A methionine on one of the target's helices lay beneath several side chains of the starting binder, a greasy spot among mostly polar and charged neighbors. The target was an anti-anti-sigma factor from Vibrio, possibly a single domain of it, and the binder was a nanobody. Every structure and binding effect described here was computed, and none was measured.

Target sequence: MFTLNESLDISNVVDCKVQYQEWLQQATPLVIDATHVSRVDAAGIQLLVSFVESARLAERDIRLENISEALQEGIDVLGLERWFMESQDATRKT

Starting nanobody: QVQLVESGGGSVQAGGSLRLSCAASGYTSSIYVMAWFRQAPGKGDERVAVIRLKSGVTNYADSVKGRFTISQDNAKNTVYLQMNSLKPEDTALYYCASAKRLVTGGNYENWGQGTQVTVSS

Predicted complex (target, then binder):
């Protein structure tokens, strides 16, 4: 599981990208945990989109879990609701 | 607390149509998304449609695209599933779910009890 830091923004995108690239070599299944995300901007959200896209291009099954309120608001402001809804396949009821 | 109640299920011949309703009550102002799921005999649960209530943005499972339409009432708190060109493989228990945020997988917060849809050939 790759846990995002509290800040998903321009000040942290370089470090976040390096950490993700190292993690991607290790884990299956691929799960990104957004529980702690409390600050976002457009750069941070676009990085998150690139994480999901890059894993799928590499034919890796990846999921984004525990979307925080702050991340949800950022997704809405950027008009990315459809992209994130389309990137999810809900096949299980808890 | 949010309560969800489905209605509109029944039996129909292949090629027919049905319209399902999911009425939400309780703390409905917190609802961000609502979705329809189905469980067919011998299969796992499948999310067939989802709608973001404020924006109206929707998504569908490939198995129902072009045949099913999710919509919401102008009064809010009720979503519908219009099911056209029904096939025997659409036979399932249909139930709705709601959440206060986008959901990955099946981790919705509130679930209805479901309504049976049976499609005969």
């Amino acid at each position: 599981m790759f846990t995002l830091n509290e800040s998903l923004d321009i000040s942290n995108v370089v470090d976040c990208k390096v950490q993700y690239q190292e993690w991607l070599q290790q884990a299956t299944p691929l799960v990104i945990d957004a529980t702690h995300v409390s600050r976002v901007d457009a750069a941070g959200i676009q990085l998150l989109v690139s994480f999901v896209e890059s894993a799928r291009l590499a034919e890796r099954d990846i999921r984004l879990e525990n979307i925080s309120e702050a991340l949800q608001e950022g997704i809405d402001v950027l008009g990315l609701e459809r992209w994130f809804m389309e990137s999810q396949d809900a096949t299980r009821k808890t | 607390q949010v309560q969800l109640v489905e209605s509109g299920g029944g039996s129909v011949q292949a090629g027919g149509s049905l319209r399902l309703s999911c009425a939400a009550s309780g703390y409905t102002s917190s609802i961000y998304v609502m979705a329809w799921f189905r469980q067919a005999p011998g299969k796992g649960d499948e999310r067939v449609a989802v709608i973001r209530l404020k924006s109206g943005v929707t998504n569908y499972a490939d198995s129902v695209k072009g045949r099913f339409t999710i919509s919401q009432d102008n009064a809010k708190n009720t979503v519908y599933l219009q099911m056209n060109s029904l096939k025997p493989e659409d036979t399932a228990l249909y139930y709705c779910a709601s959440a206060k945020r986008l959901v990955t997988g099946g981790n919705y917060e509130n679930w209805g009890q479901g309504t049976q849809v049976t499609v005969s050939s």

Numbering runs sequentially along each chain, without an antibody scheme. The methionine was target M85, contacted by binder V50, V57, N59 and L102. Each variant was compared with the incumbent, the best design up to that point.

## Variant 1: L102T and G106L

With L102T and G106L in CDR3, predicted affinity fell. No reliable pose emerged. Binder L102 had rested against target I67, I75, F84 and M85, and a small, polar threonine would probably cover that hydrophobic patch poorly, although G106L may have contributed.

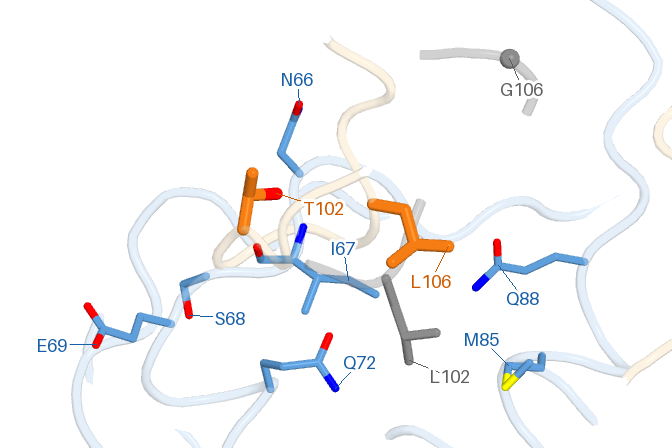
L102T and G106L laid onto the earlier pose near target I67, Q72 and M85, with old side chains gray, new ones orange and target residues blue. Only one of the repeated predictions is pictured each time, with dashes for its possible hydrogen bonds; the discussion ignores those that don't recur across predictions.

## Variant 2: Y32S and L102F

Y32S in CDR1, paired with L102F, was computed to be unfavorable. Binder Y32 had packed against and hydrogen-bonded to target Q72 and D76, a reach serine could hardly match. With the pose again uncertain, neither edit could be singled out.

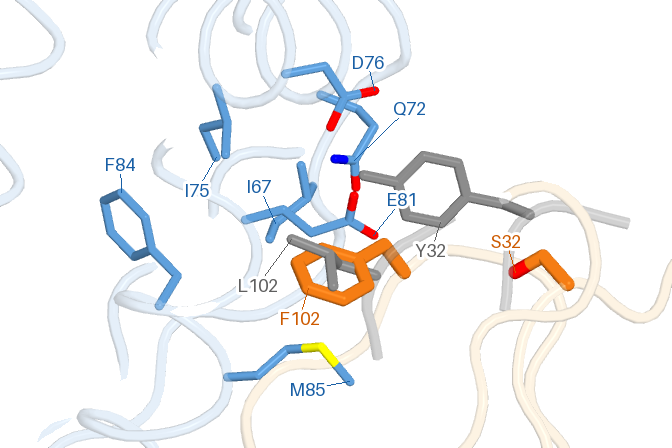
L102F and Y32S near target Q72, D76, F84 and M85.

## Variant 3: S55R and G106W

S55R in CDR2 and G106W improved the modelled interface. Binder R55 turned a hydrogen bond with target E81 into a salt bridge, while W106 packed against target R92, which glycine had only grazed. Either could have outweighed binder V57's lost contact with target M85. Both edits entered the incumbent.

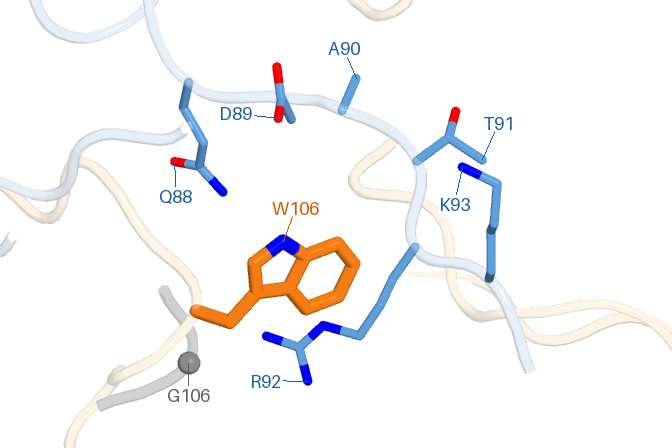
G106W beside target A90, T91, R92 and K93.

## Variant 4: R52T and N59Y

Predicted affinity rose sharply with R52T and N59Y in CDR2. The longer tyrosine kept asparagine's packing on target M85 and E86 and reached D89, adding packing and a hydrogen bond. Binder T52 merely rested against target E81, giving up arginine's salt bridges to D76 and E81, but binder K54 now paired with D76. That handover may have made the arginine dispensable. The pair was carried forward, their separate shares unknown.

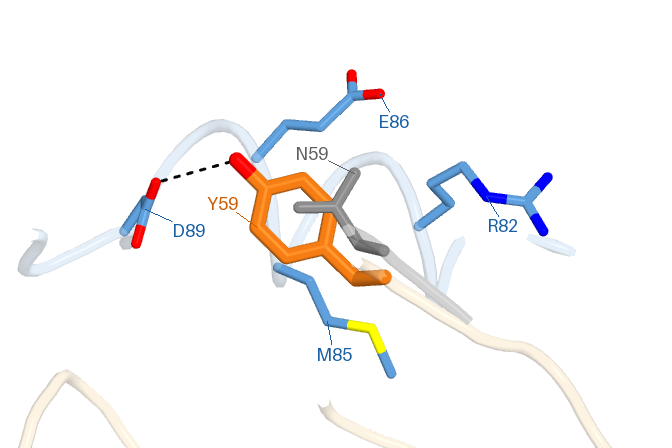
N59Y beside target M85, E86 and D89.

## Variant 5: Y32R and Y59F

The modelled interface deteriorated under Y32R and Y59F. Binder R32 left target Q72 and D76 for a salt bridge with E69. Binder F59 preserved the ring's packing but lacked the hydroxyl that had bonded to target D89. The new charge pairing apparently did not repay what the tyrosines had supplied.

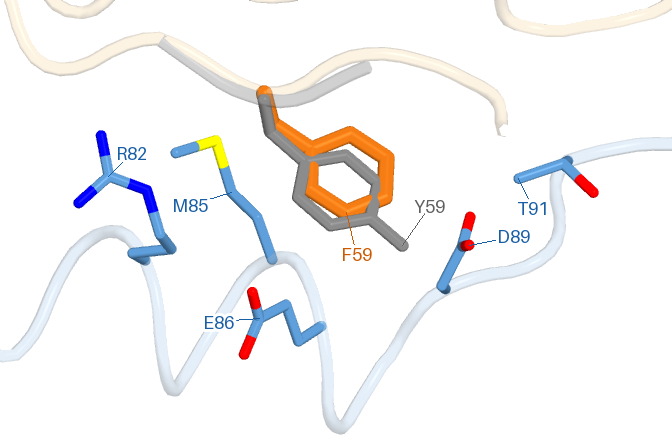
Y59F near target M85, E86 and D89.

## Variant 6: T52F and R101H

T52F with R101H lowered predicted affinity. Binder F52 gained contact with target M85, but the shorter H101 only brushed the target where arginine had lain against S68 and E69. Hydrogen bonds from binder Y32 to target Q72 and from binder Y59 to target D89 also disappeared, perhaps outweighing the gains.

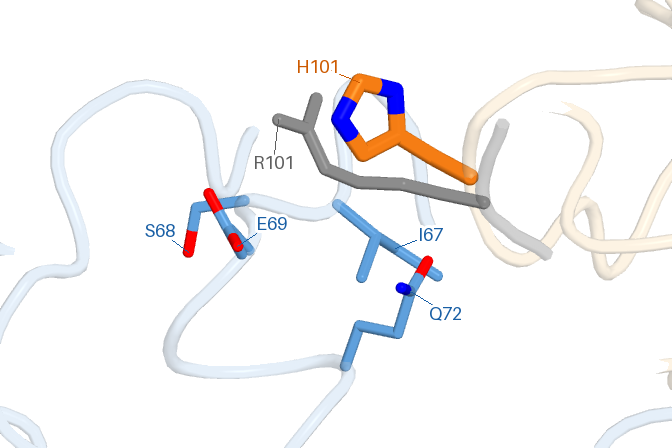
R101H near target I67, S68, E69 and Q72.

## Variant 7: V57D and L102H

V57D and L102H were computed to be strongly unfavorable. No dependable pose remained to inspect. Binder V57 had touched target E81 and R82, so aspartate might have met a like charge, while histidine would have brought polarity against target F84 and M85.

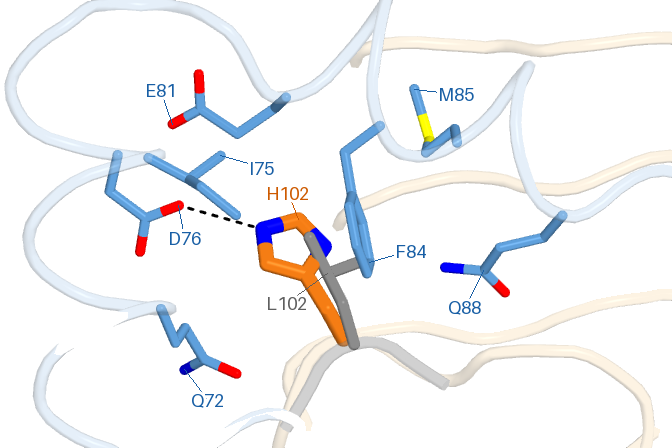
L102H near target Q72, I75, F84 and M85.

## Variant 8: R101N and N107K

Predicted affinity dropped with R101N and N107K in CDR3. Binder K107 formed a salt bridge with target E65, while N101 traded arginine's packing on target S68 and E69 for Q72. The long arginine may have been worth more than a new charge pair at the edge of the site.

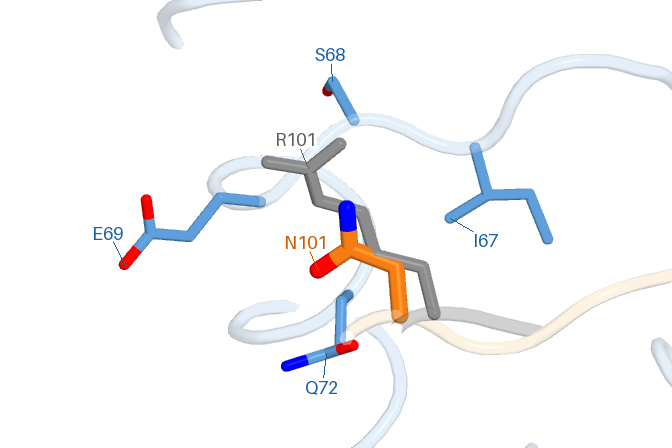
R101N beside target S68, E69 and Q72.

## Variant 9: Y32F and T58L

Y32F and T58L made the modelled interface deteriorate markedly. Binder L58 kept its backbone hydrogen bond to target R82. Binder F32 still packed on target Q72 and D76 but could hydrogen-bond to neither, and the salt bridge from binder K54 to D76 vanished. This suggested that the tyrosine hydroxyl mattered, though a cost from T58L could not be excluded.

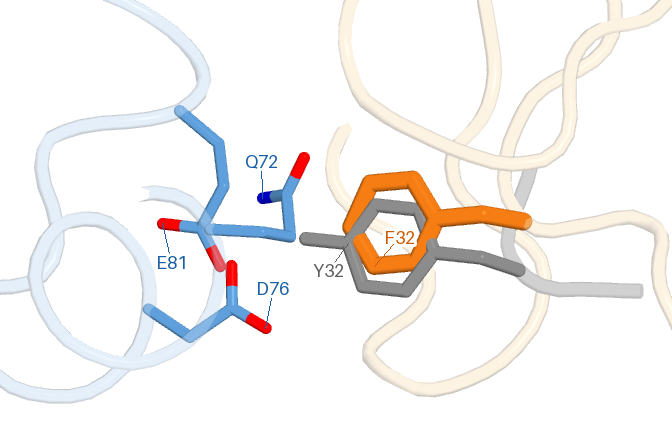
Y32F beside target Q72, D76 and E81.

## Variant 10: R101N and V103Y

Combining R101N with V103Y proved unfavorable in the computation. Binder N101 bonded to the backbone of target I67, and the backbone of Y103 to target Q88. However, arginine's packing was gone again, as were bonds from binder R47 and Y59 to target D89, and these losses plausibly dominated.

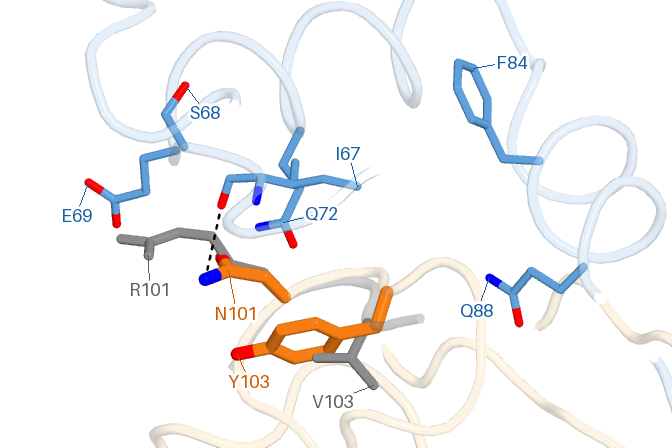
R101N and V103Y near target I67, E69, F84 and Q88.

## Variant 11: Y59I and L102W

After Y59I and L102W, predicted affinity fell steeply. Binder I59 retained target M85 and E86 but lost D89. Binder W102 spread onto target I67 and I75, yet the bonds from binder Y32 to target Q72 and from binder K54 to target D76 broke. The bulky ring may have unsettled its neighbors.

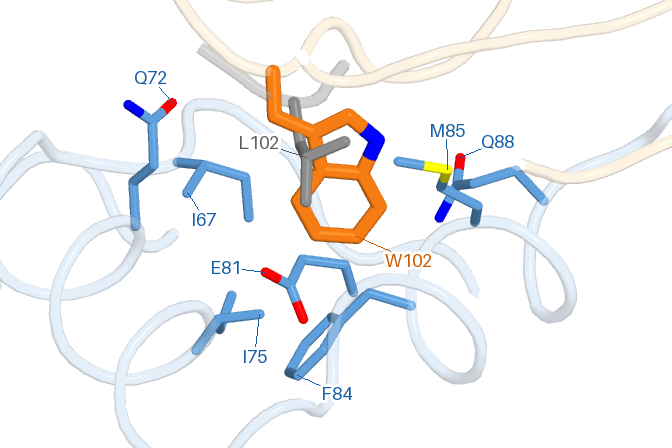
L102W among target I67, I75, F84 and M85.

## Variant 12: V57R and G105E

The modelled interface deteriorated substantially with V57R and G105E. The pose shifted, with salt bridges from binder R57 to target D76 and from binder E105 to target R63. E105 also sat near the like-charged target E65. Established bonds from binder Y32, R47 and K54 were lost, so the new pairings seemed to come at the expense of the earlier fit.

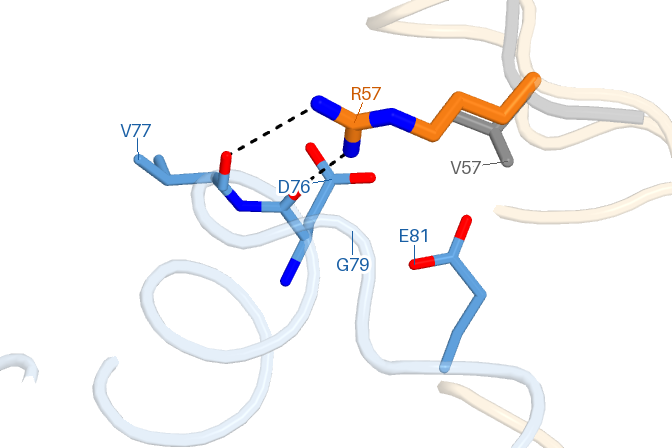
V57R near target D76, G79 and E81, with the old binder laid onto the new pose.

## Variant 13: V50P and N107D

V50P and N107D reduced predicted affinity. Their own contacts explained little, since binder P50 still touched target M85 and D107 still only skimmed target E65. Proline may have strained the binder's backbone, as salt bridges from binder R47 and K54 disappeared.

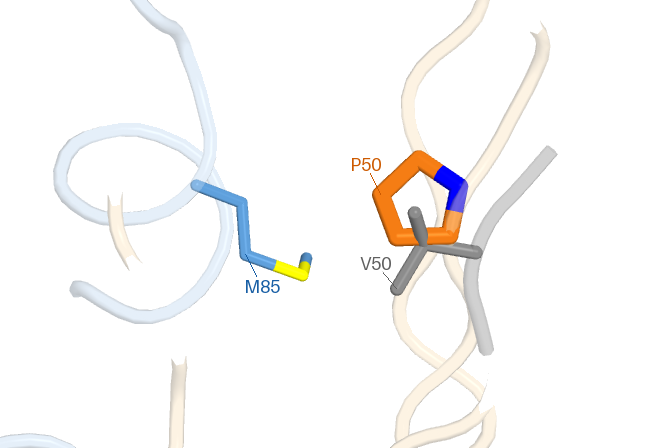
V50P beside target M85.

## Variant 14: Y32M and L102W

Y32M together with L102W was computed to be highly unfavorable. The complex had no trustworthy pose. Methionine could not reproduce tyrosine's hydrogen bonds to target Q72 and D76, and tryptophan may again have been too large for leucine's place.

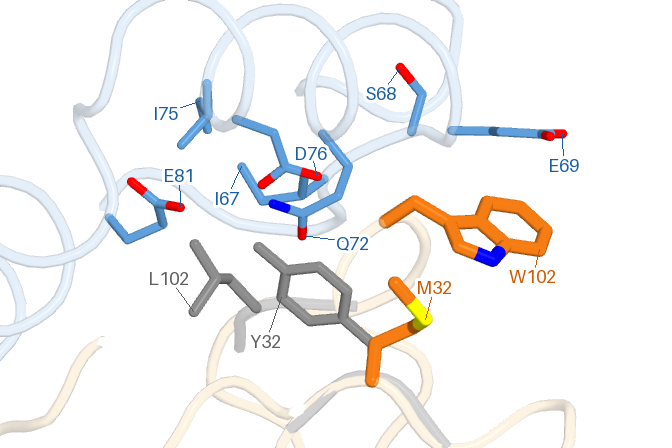
L102W and Y32M laid onto the earlier pose near target Q72, I75 and D76.

## Variant 15: G105T

G105T, a lone edit in CDR3, raised predicted affinity. Glycine had scarcely reached target Q88 and A90, whereas threonine hydrogen-bonded to the backbone of both and packed on A90. A compact side chain with a hydroxyl and a methyl group appeared to suit this stretch of exposed backbone. The edit joined the incumbent.

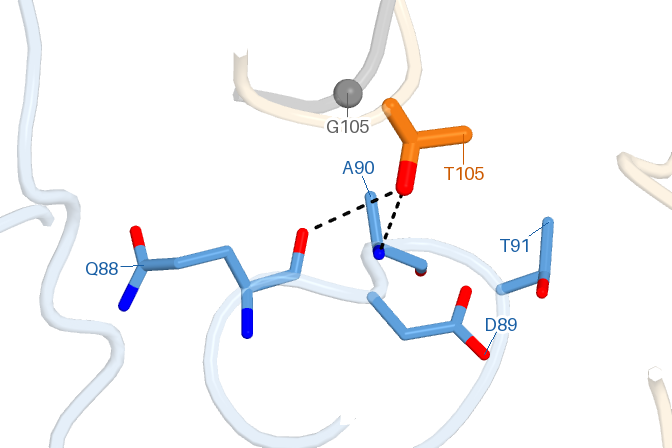
G105T beside target Q88, D89, A90 and T91.

## Variant 16: T105S and W106S

With T105S and W106S, the modelled interface deteriorated. Neither serine held a steady contact, and binder Y59 lost its hydrogen bond to target D89. Since W106 had by then been only brushing the target, threonine's methyl group may have been the greater loss, though the edits were not separated.

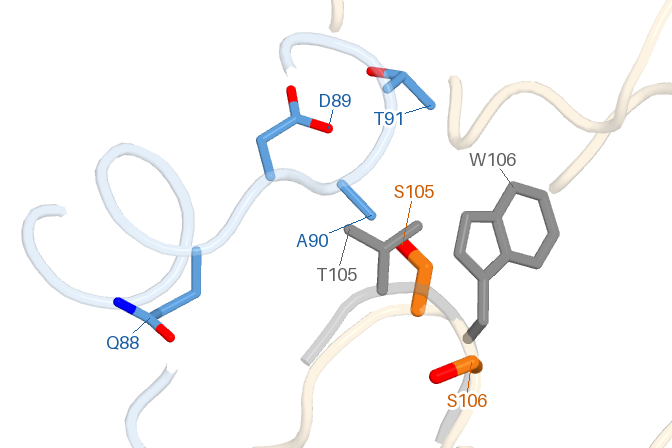
T105S and W106S near target Q88, A90 and T91.

## What the target wanted

The best design was variant 15, carrying R52T, S55R, N59Y, G105T and G106W. Its predicted affinity was far above that of the starting nanobody, and its interface was modelled with confidence.

Final nanobody: QVQLVESGGGSVQAGGSLRLSCAASGYTSSIYVMAWFRQAPGKGDERVAVITLKRGVTYYADSVKGRFTISQDNAKNTVYLQMNSLKPEDTALYYCASAKRLVTTWNYENWGQGTQVTVSS

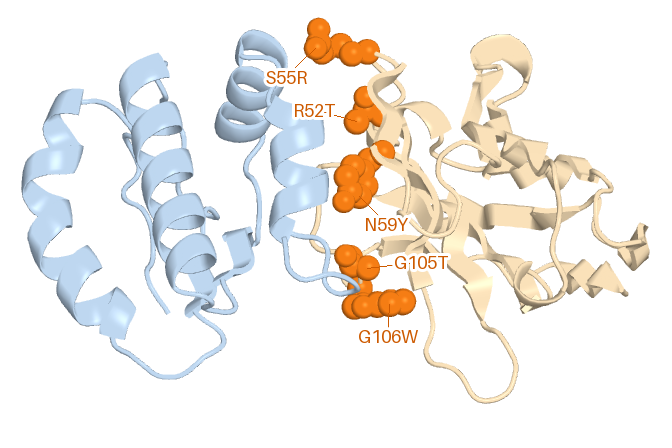
The whole final complex, with the target pale blue, the binder pale orange and side chains that differ from the start as orange spheres.

The predictions favored a hydrophobic center with well-placed polar groups around it. Binder L102 covered target I75, F84 and M85, helped at M85 by binder V50. Tyrosines supplied both a ring and a hydroxyl, at binder position 32 for target Q72 and D76, and at 59 for target M85, E86 and D89.

Positive binder residues K54 and R55 matched target D76 and E81, with a small T52 and a nonpolar V57 alongside. The long binder R101 lay across target I67, S68, E69 and Q72, and binder T105 engaged the backbone of target Q88 and A90. Only G105T was tested alone, so the other preferences rested on paired edits.

The predictions argued against removing either tyrosine hydroxyl, replacing L102 with polar or aromatic residues, shortening R101, or putting a charge at binder position 57. They also gave no reward for new salt bridges that came at the cost of the established fit.